Designing a nanobody against a RelE/StbE toxin

How can one binding surface suit both water-loving charges and oily rings? This site on the RelE/StbE replicon stabilization toxin poses that problem, mixing lysines and arginines with acidic residues and phenylalanines. All structures here are computed, and each reported effect rests on a model's assessment of the interface rather than on measurement.

Target sequence: MEITPLSDFQIAETQTFQKAKTKLDDKLYKKITNIAYPQLRINPFFGHNIKKLKGEFEGVYRYRFGNYRLFYTIEKEKIIVAILDIKHRQKAYD

Starting nanobody: EVQLVESGGGLVQPGRSLTLSCAASGFDFILSSMGWYRQAPGKQRELVAAILVLSTKYADSVKGRFTISRDNAKNSIYLQMNSLRPEDTALYYCALAVLELDDDSDYQKKYWGQGTQVTVSS

Numbering runs sequentially along each chain, without an antibody scheme, and CDR1, CDR2 and CDR3 are the nanobody's binding loops. Each step starts from the best design so far, and substitutions carry forward only where stated.

What does L101I/S105D do in CDR3, where binder Leu101 lies against target Arg69, Phe71, Lys87 and Arg89, and binder Ser105 grazes target Lys51? Affinity is expected to stay about the same. Isoleucine keeps the same neighbours and the aspartate hardly reaches Lys51, so the chemistry seems little altered.

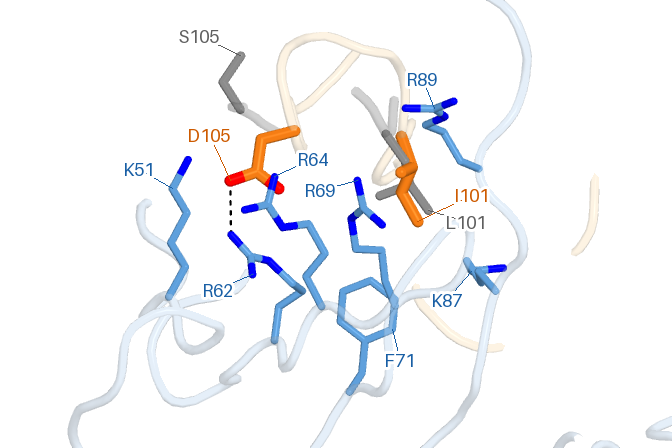
L101I/S105D near target Lys51, Arg69 and Phe71, with old side chains gray, new ones orange and target residues blue. Only one of the repeated predictions is pictured each time, with dashes for its possible hydrogen bonds; a bond that most other predictions lack is treated as absent in the text.

Binder Asp28 in CDR1 brushes target Lys87 and Tyr93, and binder Ser105 brushes target Lys51, so how does D28S/S105N fare? No real change in affinity is predicted. The new serine still skims Lys87 and the asparagine finds no lasting partner, suggesting that neither old side chain contributes much.

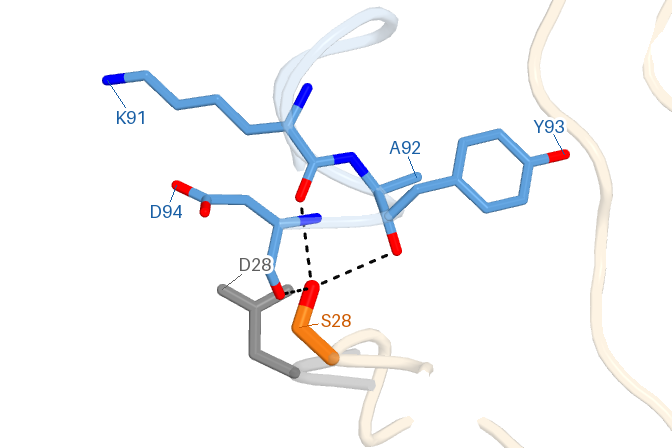
D28S near target Lys91 and Tyr93.

In CDR3, Asp102 makes a backbone hydrogen bond with target Arg69 and a salt bridge with target Lys91, while binder Asp104 just reaches target Arg64. What follows from D102Q/D104G? Expected affinity holds level. Glutamine only grazes target Arg69 and Arg89, and glycine has no steady contact. The lost bridge may be worth little, as is common when water competes for the charges.

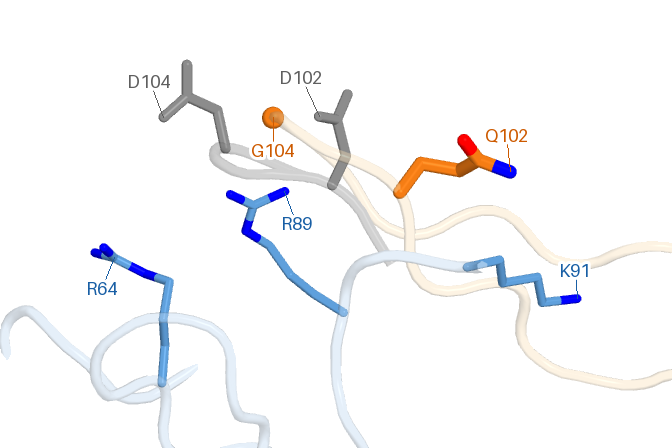
D102Q/D104G near target Arg64, Arg89 and Lys91.

Leu31 in CDR1 rests on target Phe71, while Gln108 in CDR3 lies on target Phe57 and hydrogen-bonds to the backbone of target Lys54. What does L31Y/Q108T bring? It is expected to reduce affinity. The complex cannot be placed reliably, so new contacts are unknown. Tyrosine may crowd the hydrophobic patch, or threonine may be too short to reach the backbone.

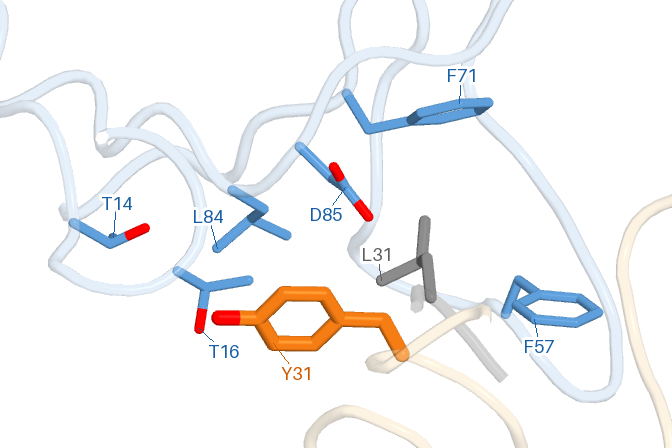
L31Y near target Phe57, Phe71 and Leu84.

How does CDR3 respond to D103I/D106Y, given that its Asp103 pairs with target Arg89 and makes a backbone hydrogen bond with target Arg64, and its Asp106 pairs with target Arg62? Predicted affinity falls. No trustworthy binding geometry emerges, but exchanging both acids for bulky neutral groups plausibly suits these arginines poorly.

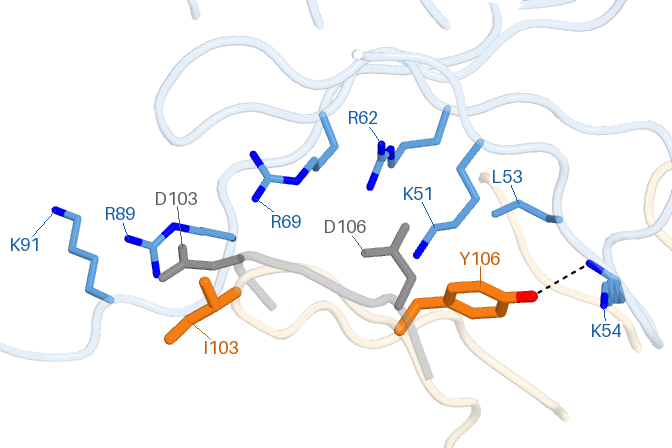
D103I/D106Y near target Arg62, Arg69 and Arg89.

And D106E/Q108R, which replaces the binder's aspartate at target Arg62 and its glutamine at target Lys54 and Phe57? This step is expected to leave affinity much as it was. The longer glutamate bridges target Lys51, Arg62 and Arg69, while arginine stays on Phe57 and pairs with target Glu56. Losses elsewhere, including binder Ser33's hydrogen bond to Glu56, may offset these gains.

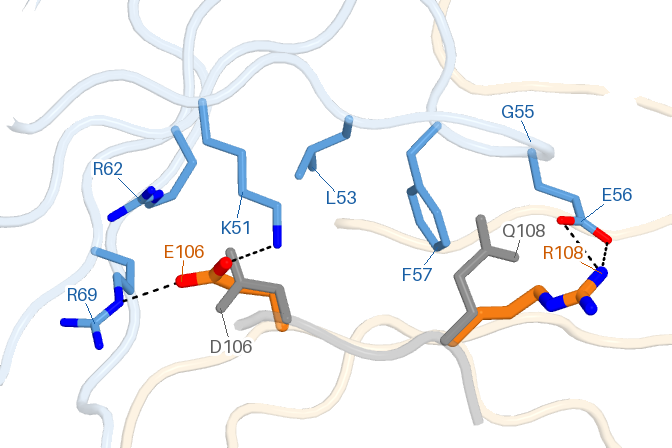
D106E/Q108R near target Lys51, Glu56, Arg62 and Arg69.

What if D102S/S105G shortens the CDR3 residue bonded to target Arg69 and Lys91 and the one skimming target Lys51? The prediction is for similar affinity. Serine retains faint contact with target Arg69 and Arg89, and glycine has no stable partner, again suggesting that the Lys91 bridge is dispensable.

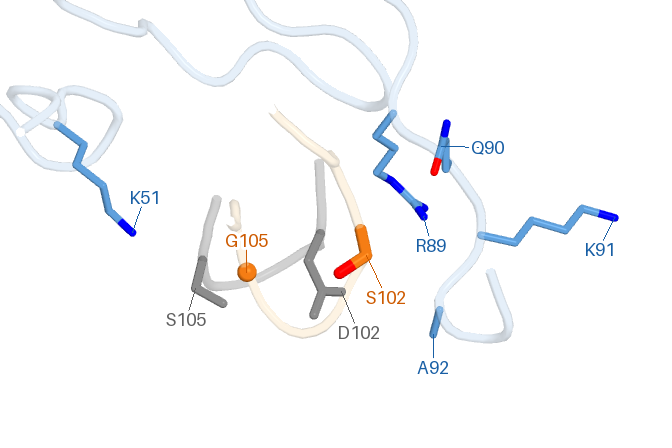
D102S/S105G near target Lys51, Arg89 and Lys91.

In CDR1, Phe29 has no steady contact with the toxin and Ser32 lightly touches target Phe57. Does F29P/S32W matter? Affinity is expected to be essentially unchanged. Proline finds no partner and even tryptophan only brushes Phe57, so both side chains probably lie outside the tightly packed interface.

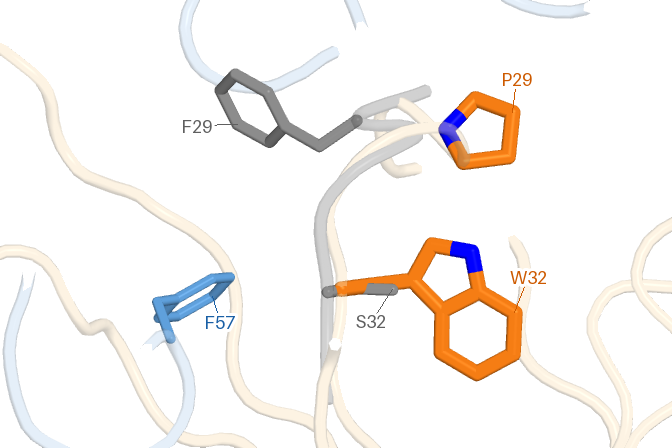
F29P/S32W near target Phe57, with the old binder laid onto the new pose.

Leu54 in CDR2 sits against target Gly59, Val60 and Thr73, and binder Asp102 engages target Arg69 and Lys91. What comes of L54I/D102E? Modelled affinity scarcely moves. Isoleucine trades Val60 for target Glu58, apparently an even exchange, while glutamate merely grazes target Arg89.

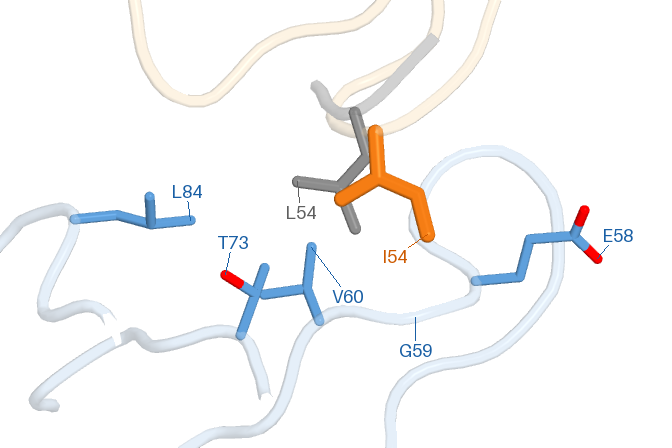
L54I near target Glu58, Gly59, Val60 and Thr73.

Leu99 in CDR3 covers target Phe57 and Phe71, and binder Leu101 meets target Arg69, Phe71, Lys87 and Arg89. How does L99S/L101N compare? The pair is expected to reduce affinity, and it yields no dependable structure. Smaller polar groups probably shield the aromatic rings poorly and cost more to remove from water, though the loss cannot be assigned to either alone.

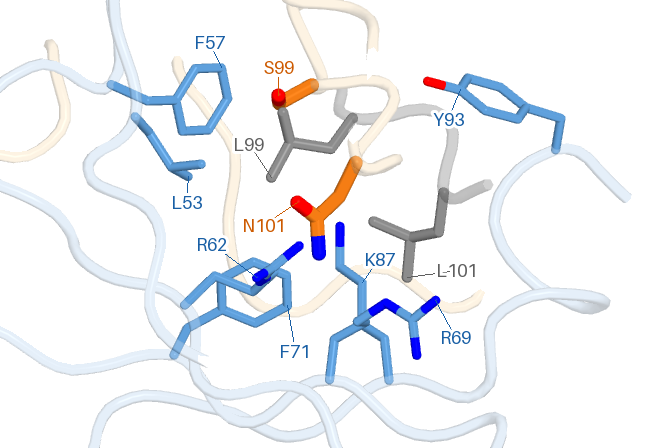
L99S/L101N near target Phe57, Phe71 and Lys87.

Leu52 in CDR2 and Ala97 in CDR3 both touch target Glu56, so what does L52K/A97T do? It is expected to enhance affinity, and this becomes the best design so far. Both new residues still touch Glu56, the lysine without a salt bridge. Binder Gln108 gains a hydrogen bond to the Glu56 backbone and binder Leu31 reaches target Phe57, while binder Leu101 leaves target Phe71. A snugger fit around this target loop may be responsible.

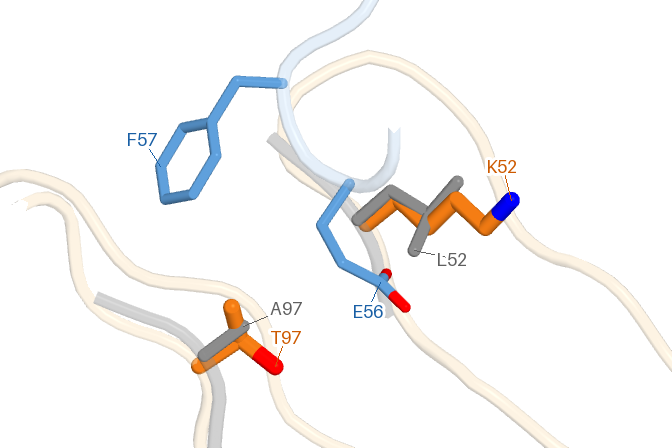
L52K/A97T near target Glu56 and Phe57.

Ile30 in CDR1 now rests on target Asp85, and binder Asp106 bridges target Arg62 and Arg69. What is the effect of I30R/D106Q? Little difference in affinity is expected. Arginine meets target Thr16, pairs with Asp85 and makes a backbone hydrogen bond with target Lys87. Its closeness to that lysine's positive charge, and glutamine's loss of the bridges, may cancel the benefit.

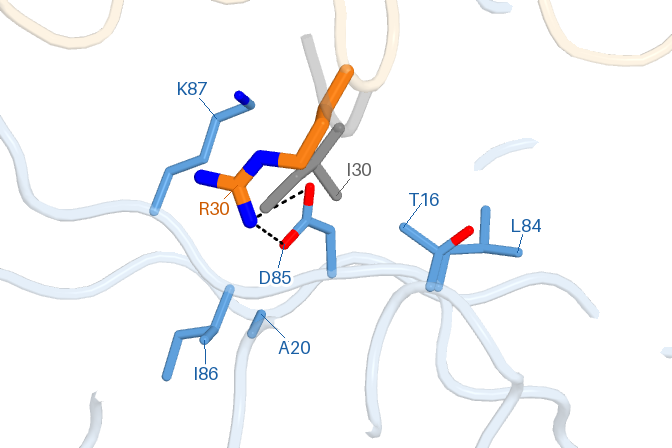
I30R near target Thr16, Asp85 and Lys87.

With binder Leu99 against target Leu53, Phe57 and Phe71, and binder Asp106 paired with target Arg62 and Arg69, how does L99I/D106E fare? Predicted affinity rises, and both substitutions carry forward. Isoleucine keeps both rings, while glutamate lies along Arg62 and adds target Lys51 to its bridges. Extra reach may help, but D106E brought no predicted gain alongside Q108R, so its share is uncertain.

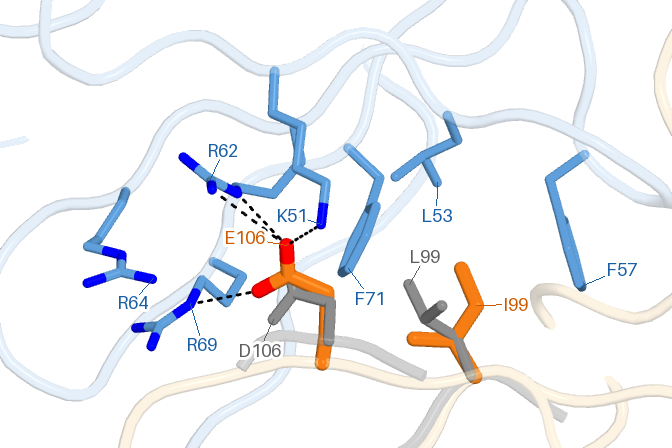
L99I/D106E near target Lys51, Phe57, Arg62 and Phe71.

What happens when K52L/T97V makes binder Lys52 and Thr97, both against target Glu56, nonpolar? Affinity is expected to remain comparable. Leucine only skims Glu56, valine touches both it and target Phe57, and binder Lys110 loses its bridge to Glu56. The earlier gain may therefore owe more to branched bulk at position 97 than to charge at 52.

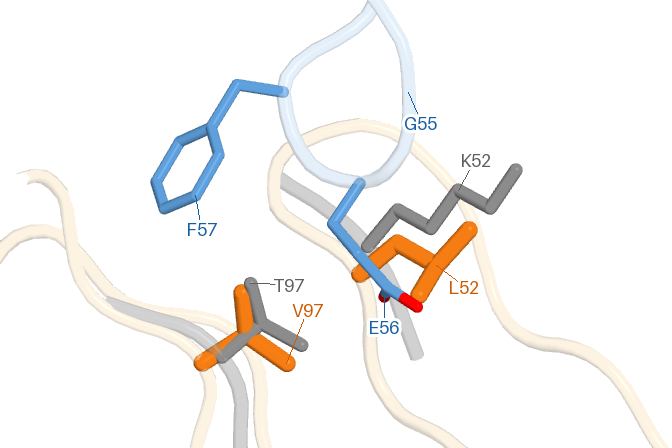
K52L/T97V near target Glu56 and Phe57.

Binder Asp103 now makes a backbone hydrogen bond with target Arg89, while binder Gln108 lies on target Phe57 and bonds to the backbone of target Lys54 and Glu56. Does D103E/Q108Y shift the balance? Computed affinity stays near its previous level. Glutamate preserves the backbone bond, and tyrosine keeps the Lys54 bond and Phe57 contact. A new hydrogen bond from binder Thr97 to Glu56 may compensate for the one lost.

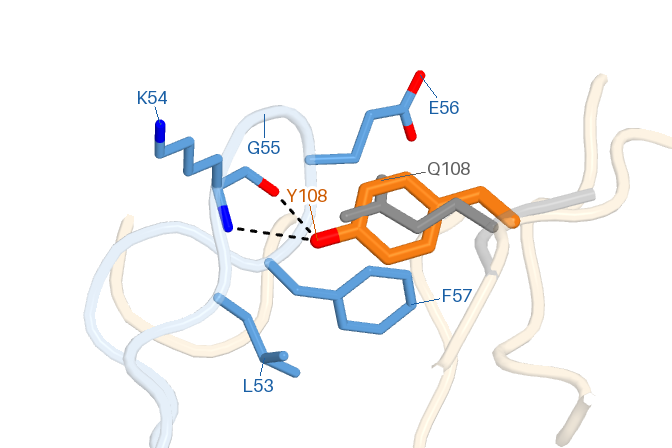
Q108Y near target Lys54, Glu56 and Phe57.

Binder Ile30 now touches target Thr16, and binder Ile99 spans target Phe57 and Phe71. What does I30L/I99T bring? This step is expected to reduce affinity sharply. Leucine adds contacts with target Ala20 and Asp85, but threonine retains only Phe71. A hydroxyl in the aromatic patch is the likelier cause, echoing L99S/L101N, although neither step isolates position 99.

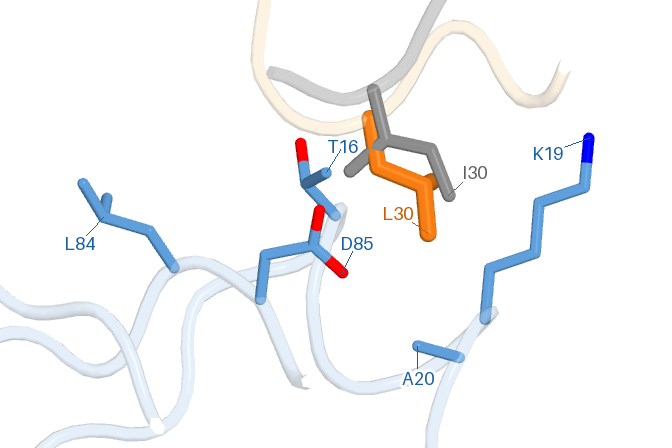
I30L near target Thr16, Ala20 and Asp85.

What about K52P/S105D, where binder Lys52 leans on target Glu56 and binder Ser105 grazes target Arg69? No appreciable shift in affinity is expected. Proline still meets Glu56, further suggesting that position 52 needs no charge. Aspartate forms bridges with target Lys51 and Arg62, and the contacts do not explain why no gain follows.

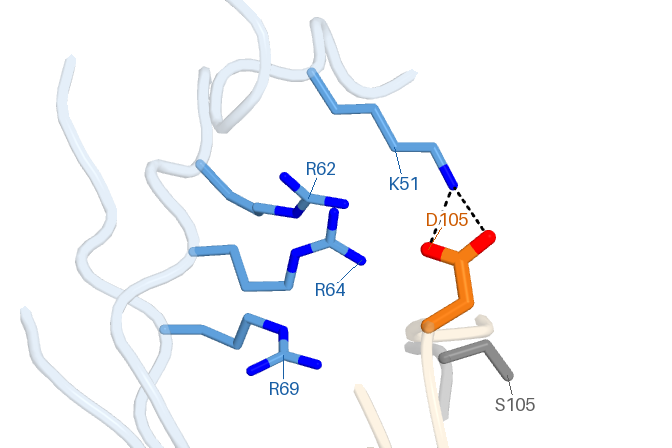
S105D near target Lys51, Arg62 and Arg69.

Binder Ser32 brushes target Phe57, and binder Leu101 lies against target Arg69, Lys87, His88 and Arg89. How does S32T/L101I compare? It is expected to leave affinity about level. Threonine remains marginal and isoleucine keeps all but His88, so these conservative exchanges seem easily accommodated.

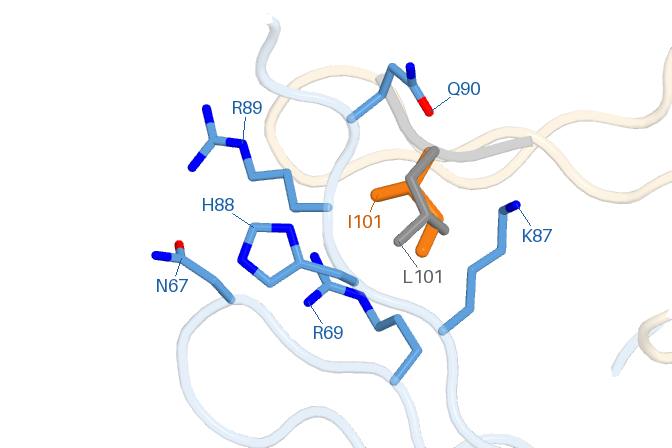
L101I near target Arg69, Lys87, His88 and Arg89.

What results from I30G/L101I, which removes the binder side chain at target Thr16 and reshapes the one at target Arg69, Lys87, His88 and Arg89? The pair is expected to enhance affinity and is kept. Glycine barely reaches target Thr16 and Asp85, and isoleucine retains the leucine's partners. Binder Ile99 gains target Lys87, and binder Asp104 bridges to target Arg64. Since earlier pairs containing L101I were neutral, glycine may let the loops settle differently, though the substitutions could act together.

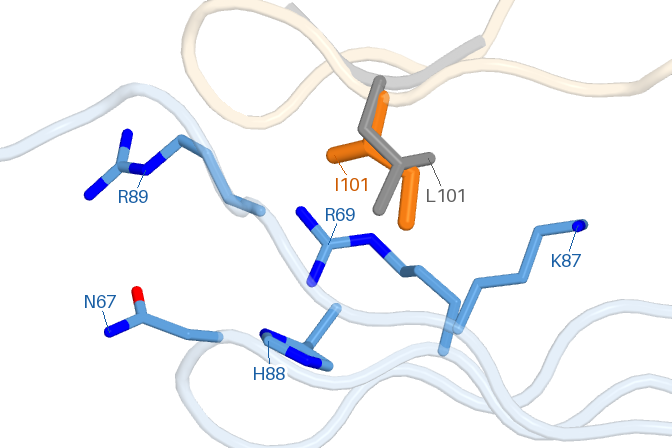
L101I among target Asn67, Arg69, Lys87, His88 and Arg89.

The best design overall carries I30G/L52K/A97T/L99I/L101I/D106E. Its predicted affinity is far higher than that of the starting nanobody, with moderate confidence in the modelled interface.

Final sequence: EVQLVESGGGLVQPGRSLTLSCAASGFDFGLSSMGWYRQAPGKQRELVAAIKVLSTKYADSVKGRFTISRDNAKNSIYLQMNSLRPEDTALYYCALTVIEIDDDSEYQKKYWGQGTQVTVSS

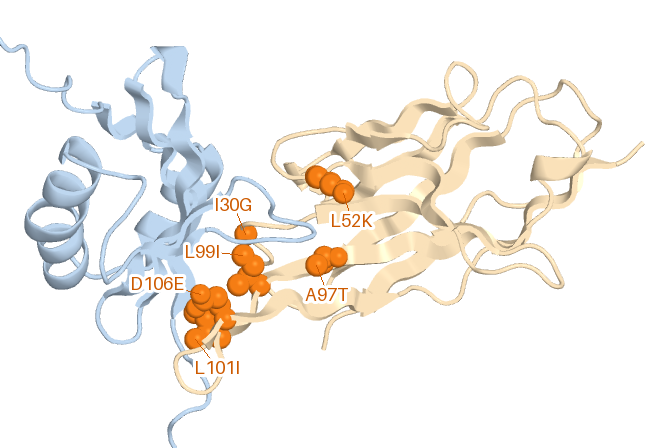
The whole final complex, with the target pale blue, the binder pale orange and side chains that differ from the start as orange spheres.

The predictions favor a hydrophobic centre with charged and polar groups around it. Binder Leu31 and Ile99 cover target Phe57 and Phe71, supported by Val53 and Leu54 in CDR2, while leucine or isoleucine at binder position 101 lies against target Arg69, Lys87 and Arg89. Acids in CDR3 complement the basic surface, with Glu106 reaching target Lys51, Arg62 and Arg69, and Asp104 reaching target Arg64 and Arg89. Around target Glu56, the favored arrangement has a small branched residue at binder position 97 and a hydrogen-bond donor at 108 long enough to lie on Phe57. Glycine suits position 30, at least alongside Ile101, and binder positions 32, 52, 102 and 105 tolerate varied side chains.

Judging from paired substitutions, the predictions argue against small polar residues at 99 and 101, tyrosine at 31 together with a short residue at 108, and bulky neutral replacements for the acids at both 103 and 106. An extra salt bridge alone is no assurance of higher predicted affinity.